Designing a minibinder against a Nocardioides glycosyltransferase

The target is a glycosyltransferase from an unclassified Nocardioides, possibly just one domain of it.

Target sequence: MSAVVLALAGTDHHPFDRLVEWMDVAATRRADVRFVVQHGSAPPPRVAEGHAFLAHDVMVGLIQQSSVVVCHGGPGTIMDAREAGRVPLCMPRDPRLGEHVDDHQQRFVAVVGAVGLVRPIGTLEGLLAELDGGLAGGLHEGEPAAIDGTRQAARARAAAELDHLMSVRIPRPRRHRPTQLSGPM

Starting binder: MIKEIKERLLKILKENNKDPSEIIYEFIEIYYQVDKVAKKYEDKKKKKELDKLLDELLEEVEKILKK

Structure prediction before any mutation:
Amino acid sequence: MSAVVLALAGTDHHPFDRLVEWMDVAATRRADVRFVVQHGSAPPPRVAEGHAFLAHDVMVGLIQQSSVVVCHGGPGTIMDAREAGRVPLCMPRDPRLGEHVDDHQQRFVAVVGAVGLVRPIGTLEGLLAELDGGLAGGLHEGEPAAIDGTRQAARARAAAELDHLMSVRIPRPRRHRPTQLSGPM
Amino acid sequence: MIKEIKERLLKILKENNKDPSEIIYEFIEIYYQVDKVAKKYEDKKKKKELDKLLDELLEEVEKILKK
């Protein structure tokens, strides 16, 4: 049974060709491994198995099956990997290469990488070395995001502060749940 | 209003008696929520203000992680 490596470029409209191309280099080098690449707006891989889009449930299932997860620097994707007990290899998008509008992914990945939540990837050579290590079992030895309750509590507090202090979370259009309060339609 | 939001969110990160891992998870969730709101806005001025908030959140956490 072949090991699986999953790569997630994210859904940003800036194409992340570099991630897809690097995964094809890895797939060429390790024909014994199944490489699955969610490529979004980038052209599909030539060697690896490509998907423009993955439904979230499918993505979570693939993370759970994978020996190694490679992802862009999006906080949601990183936390999906961590919740599945994976320390992802994290390759932030670079705005100087047209991969993102700003440097927030690079800075975010540096922050979470410094505490060991992800393993930052900056070079092809680094990616290939980390893949070899992960396929030998090294990257999966992190605990799941250690405090599920802590994450949920933090999300709730952040959402409450944003709702309380900002009137723009979701516009209140004419569509109403109050119609339900006035009776069944 | 953005100034108040910033002060409240930074206060969450700086609360006493937090374990370092709790601070990081709270930062991730705060950052993610602000980022999602910023991406929904078509108003360039509001989007710029929220992006500035993301910058400031990153700066504060970067300070916390320095020795």

All structures here are computed models, and every binding outcome is a prediction drawn from them rather than a measurement.

The first variant is E29L, in the binder's second helix. E29 lies against the target's A154 and forms salt bridges with its R151 and R155. With E29L introduced, predicted affinity falls sharply, and the model cannot place the binder with confidence. Leucine offers these arginines no countercharge, which is the likely problem. The starting design stays.

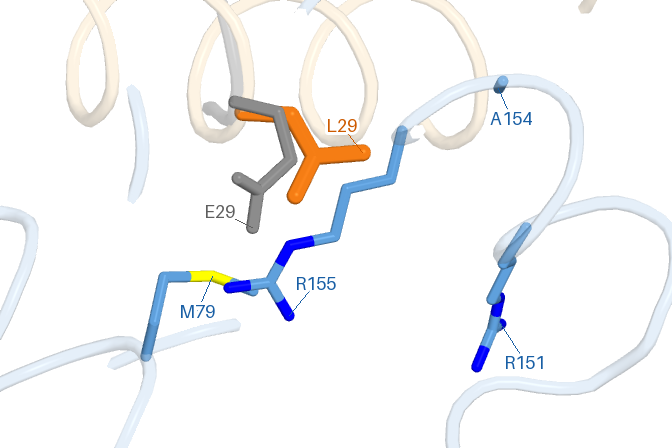
E29L beside target M79, R151, A154 and R155, with the old side chain in gray, the new one in orange and target residues in blue. Here and below, any dashes link polar atoms that lie close in one sampled model; the text follows the consensus of the predictions, so the two can differ.

Next comes E22H+Y32K+L54R. Binder E22 touches target T150, Y32 rests on target P75 and G76, and L54, in the third helix, meets target H104. The combination appears detrimental to predicted binding and is dropped. H22 has no consistent partner, while R54 forms a salt bridge with target D102 and a hydrogen bond to H104. K32 keeps the tyrosine's neighbors but brings a positive charge near target R155. That repulsion could contribute, though the mutations aren't tested separately.

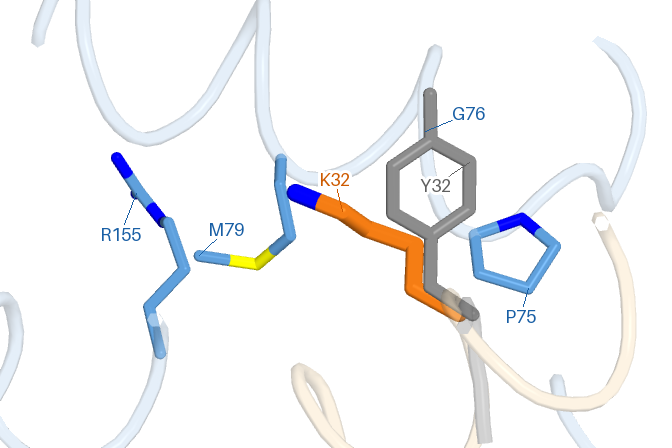
Y32K with target P75, G76, M79 and R155.

E29L+Y31F+L65D combines the leucine at 29 with changes to Y31, which sits against target P75 and F108, and L65, which touches target V111. Of the starting design and this variant, the better predicted binder is the starting design, by a wide margin. Again no reliable complex emerges. E29L does that alone, so little can be learned about the other two mutations.

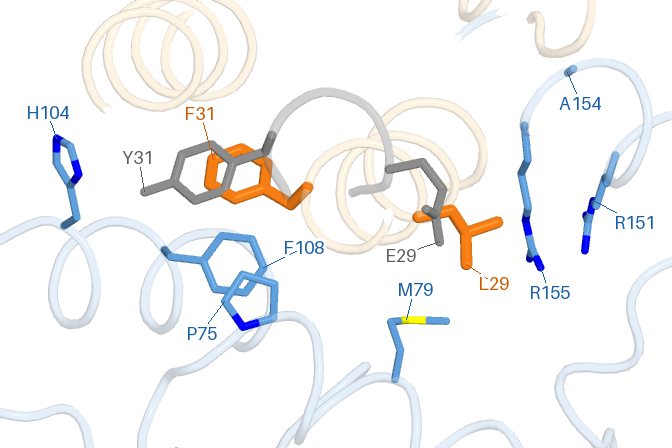
E29L and Y31F with target P75, M79, H104, F108, R151, A154 and R155.

V37L changes a valine in the second helix that only grazes target M166. The binder bearing V37L is predicted to engage the target more tightly than the starting design does. Leucine settles against M166, and binder D35 gains contact with target P75. The longer side chain probably closes a hydrophobic gap that valine can't span. This becomes the best design so far.

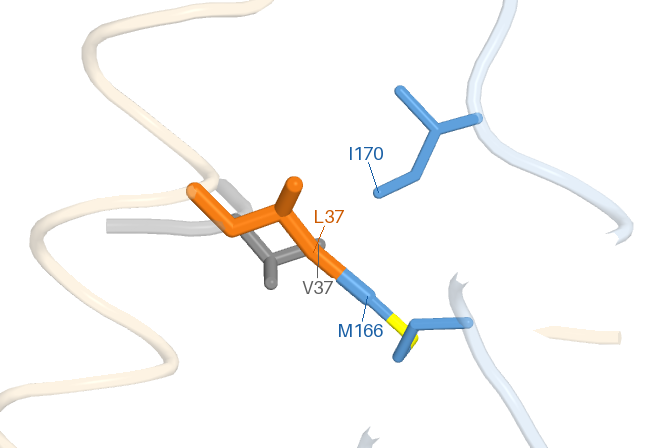
V37L with target M166 and I170.

In the third helix, E62Y replaces a glutamate that forms a salt bridge with target R107. With E62Y, the binder may well bind far less avidly, according to the prediction, and it is set aside. No trustworthy binding mode is found. Lost charge, added bulk or both could be responsible.

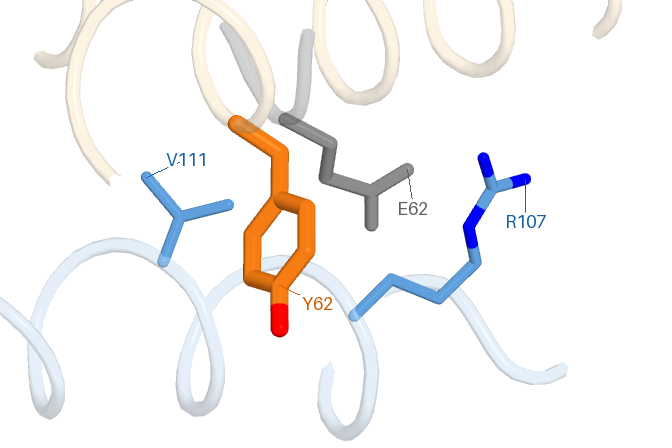
E62Y with target R107 and V111.

E62G takes the same R107 partner and removes its side chain altogether. Predicted affinity falls relative to the best design so far. G62 makes no lasting contact, and binder V61 and L65 come away from target V111. Since both a large and a tiny replacement lose, the salt bridge probably matters, although glycine can also destabilize a helix.

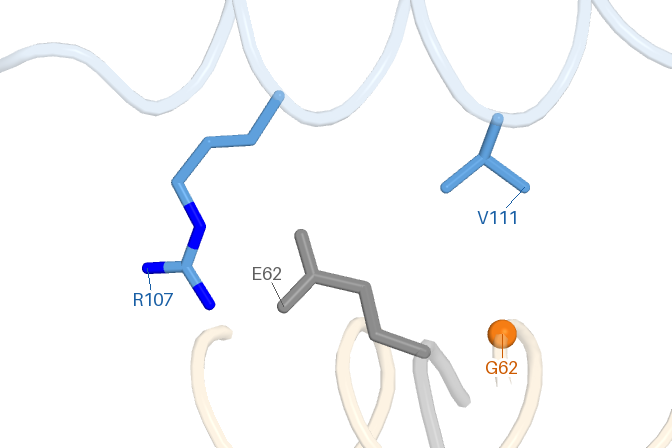
E62G with target R107 and V111.

E29S returns to the glutamate that, in the best design so far, touches target A154 and pairs with target R155. E29S appears detrimental to binding in the model. Serine still touches R155, but the salt bridge is gone, and small hydrophobic gains elsewhere don't make up the difference. A polar replacement loses as the nonpolar one does, which points to a need for the negative charge.

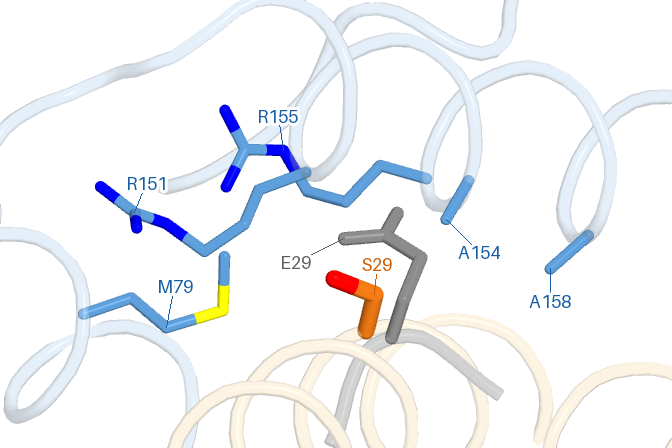
E29S with target M79, R151, A154, R155 and A158.

M1F+E26Q+E29V alters the binder's first residue, which touches target R169, and two glutamates beside target A154. E26 pairs with target R157, and E29 with R155. Of the two designs, the best so far is the much better predicted binder. F1 stays by R169, Q26 by A154 and V29 by R155, but the salt bridges disappear. Removing acids from an arginine-rich surface is the likely cost, though it can't be divided among the mutations.

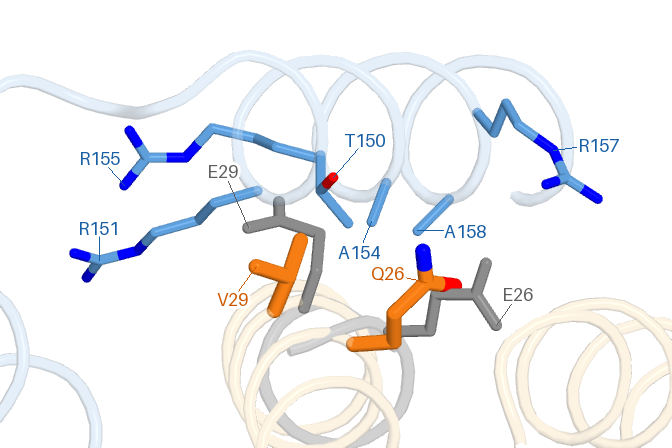
E29V and E26Q with target T150, R151, A154, R155, R157 and A158.

In Y32F+L58I+L65R, the old residues are Y32, on target P75 and G76, L58, among target H104, R107 and F108, and L65, on target V111. This binder is expected to engage the target much less tightly than the best design so far. F32 now meets target G76 and M79, I58 retains only R107, and R65 moves to target A114. Thinner coverage around F108 and V111 is a plausible cause, but no single mutation is isolated.

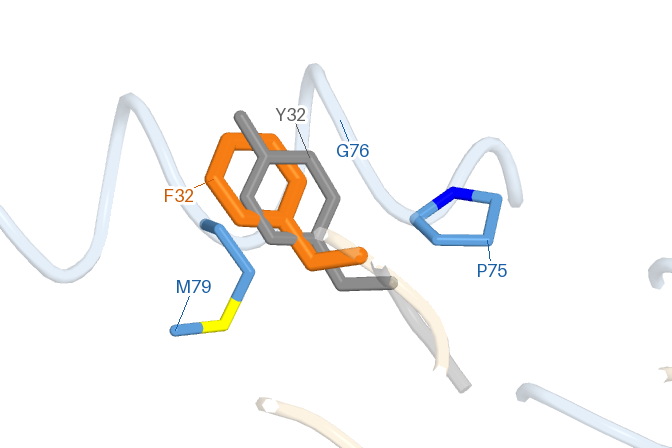
Y32F with target P75, G76 and M79.

I12D changes a first-helix isoleucine that leans on target E161. With I12D, the model suggests the binder may well bind less avidly, so isoleucine stays. The aspartate finds no stable partner. It is shorter and shares E161's charge, so it is probably a poor substitute for a nonpolar contact here.

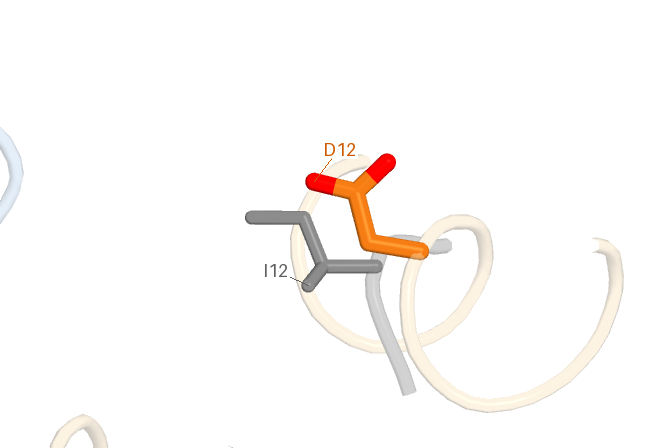
I12D, with the old binder laid onto the new pose and no target residue close enough to draw.

I5L+Y41E pairs a change in the first helix, where I5 touches target L165, with one in a loop, where Y41 just brushes target I170. With these introduced, predicted affinity rises. L5 reaches target L162 as well as L165, while E41 has no persistent contact in this model. Better hydrophobic fit at position 5 is a reasonable guess, though the two mutations are only tested together. Both are carried forward alongside V37L.

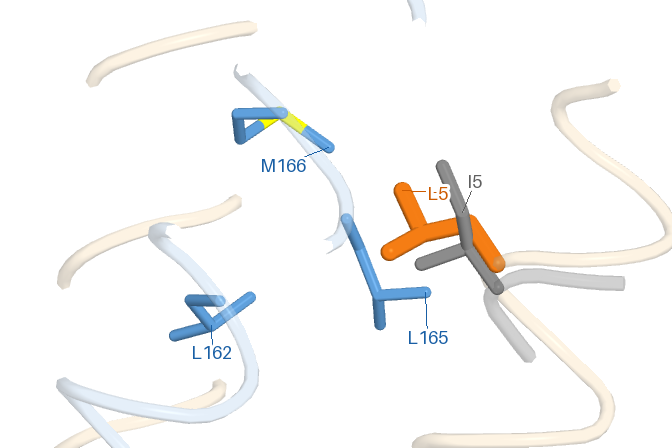
I5L with target L162, L165 and M166.

Y25T shrinks a second-helix tyrosine that spans target L117, I147 and R151. Y25T appears detrimental to predicted binding and is not kept. Threonine touches target T150 and R151 but no longer reaches L117 or I147. The ring's reach across those nonpolar residues is probably what is missed.

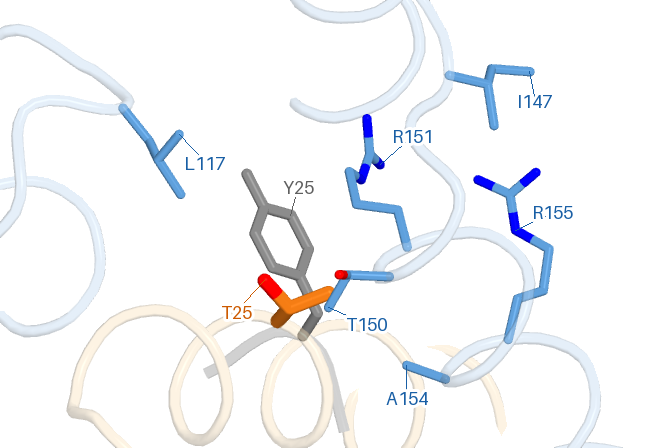
Y25T with target L117, I147, T150, R151, A154 and R155.

D35W+K46T+D55S changes three charged residues. D35 is only marginally in contact with target P75, K46 sits near the like-charged target R169, and D55 hydrogen-bonds to target H104 and forms a salt bridge with R107. Of the two designs, the better predicted binder is the variant, which becomes the best design so far. The binder shifts, W35 covers target P75 and G76, T46 skims R169, and S55 loses touch with the target. New aromatic packing and relief of repulsion may outweigh the lost polar bonds, but the credit belongs to the set.

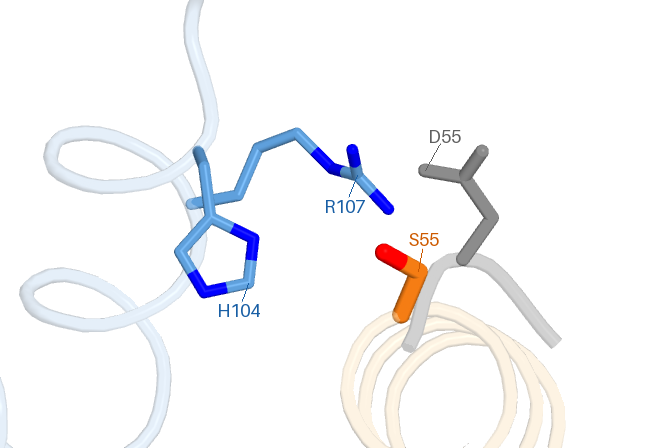
D55S with target H104 and R107.

E26Q is now tried alone, with E26 lying against target T150 and A154. The binder bearing E26Q is predicted to engage the target less tightly than the best design so far. Glutamine keeps only A154, and the binder repositions, with L5 and R8 leaving target E161. E26 has no salt bridge in the preceding model, so the contacts explain this only partly. Its charge may still suit the nearby arginines.

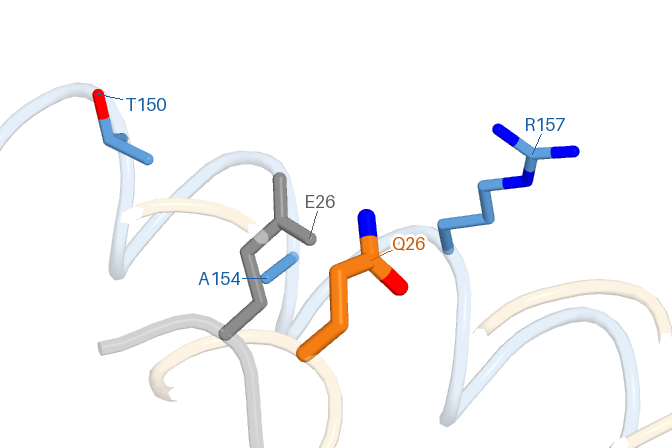
E26Q with target T150, A154 and R157.

F27Y adds a hydroxyl to a second-helix ring nestled against target F108, V111 and V112. With F27Y, the binder may well bind far less avidly, going by the prediction. The binder moves, and Y27 holds no regular contact with the target. This nonpolar patch probably has neither room nor a hydrogen-bond partner for the hydroxyl, so phenylalanine stays.

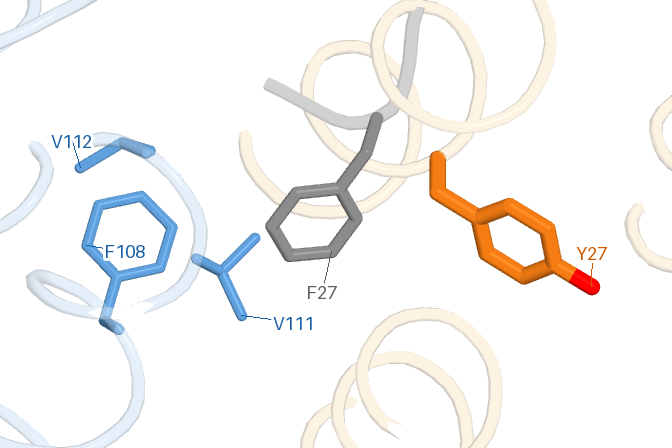
F27Y with target F108, V111 and V112.

I30T+Y32S+L65Y replaces I30, which rests on target A158, Y32, now on target M79, and L65, which has only slight contact with target V111. With these introduced, predicted affinity drops steeply. T30 hardly reaches A158, S32 merely grazes target P75, and Y65 lies against target V115. Making two central residues smaller and more polar probably costs packing, though the individual effects are unknown.

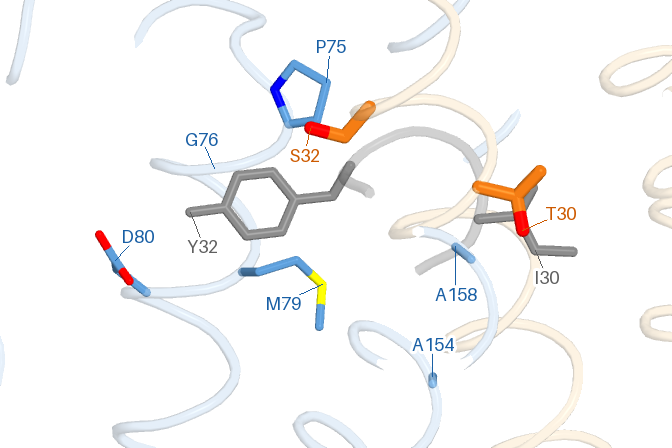
Y32S and I30T with target P75, G76, M79, D80, A154 and A158.

In I28M+E29Y+E62V, I28 starts against target M79, V112 and L117. E29 pairs with target R151 and R155, despite lying near the target's acidic E83, and E62 pairs with target R107. The combination appears strongly detrimental to predicted binding. The binder shifts, putting M28 against target I78, M79 and F108, Y29 against R155, A158 and A159, and V62 against V115. The salt bridges at 29 and 62 are gone, a likely cause given the single mutations there, and I28M can't be judged separately.

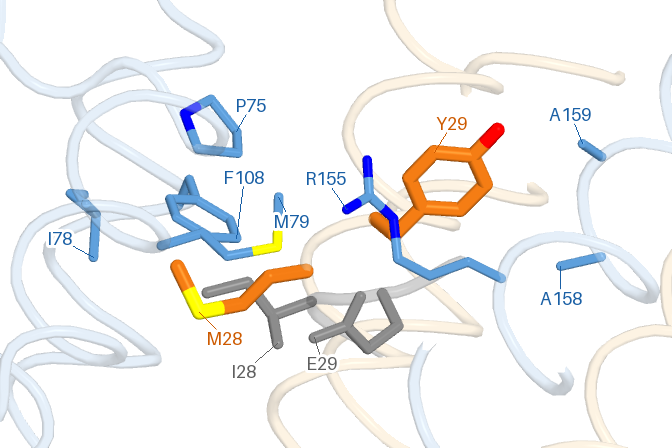
I28M and E29Y with target P75, I78, M79, F108, R155, A158 and A159.

The best design overall carries I5L+D35W+V37L+Y41E+K46T+D55S. It is predicted to bind far better than the starting design, with a confidently modelled interface in which E41 now forms a salt bridge with target R169.

Final binder: MIKELKERLLKILKENNKDPSEIIYEFIEIYYQVWKLAKKEEDKKTKKELDKLLSELLEEVEKILKK

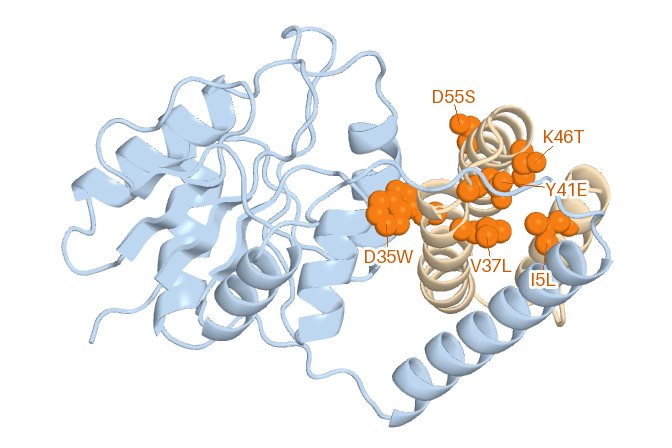
The final complex, with the target in pale blue, the binder in pale orange and side chains that differ from the start as orange spheres.

For this target, the predictions favor a hydrophobic second helix supported by well-placed acids. Keep phenylalanine at binder position 27 for target F108, V111 and V112, and a large ring at 25 to reach target L117 and I147. Keep glutamate at 29 for target R151 and R155, at 62 for target R107, and at 26, where the reason is less clear. Around this center, the models favor leucine at 37 against target L162 and M166, and isoleucine over aspartate at 12.

Leucine at 5 and tryptophan at 35 also look useful, though each arrives with other mutations. Binder I28, I30, Y31, Y32 and L58 supply further packing, but are only changed in losing combinations. The predictions argue against neutralizing positions 26, 29 or 62, adding a hydroxyl at 27, or shrinking 25. Not every salt bridge is needed, however, since the best design gives up the one at binder position 55.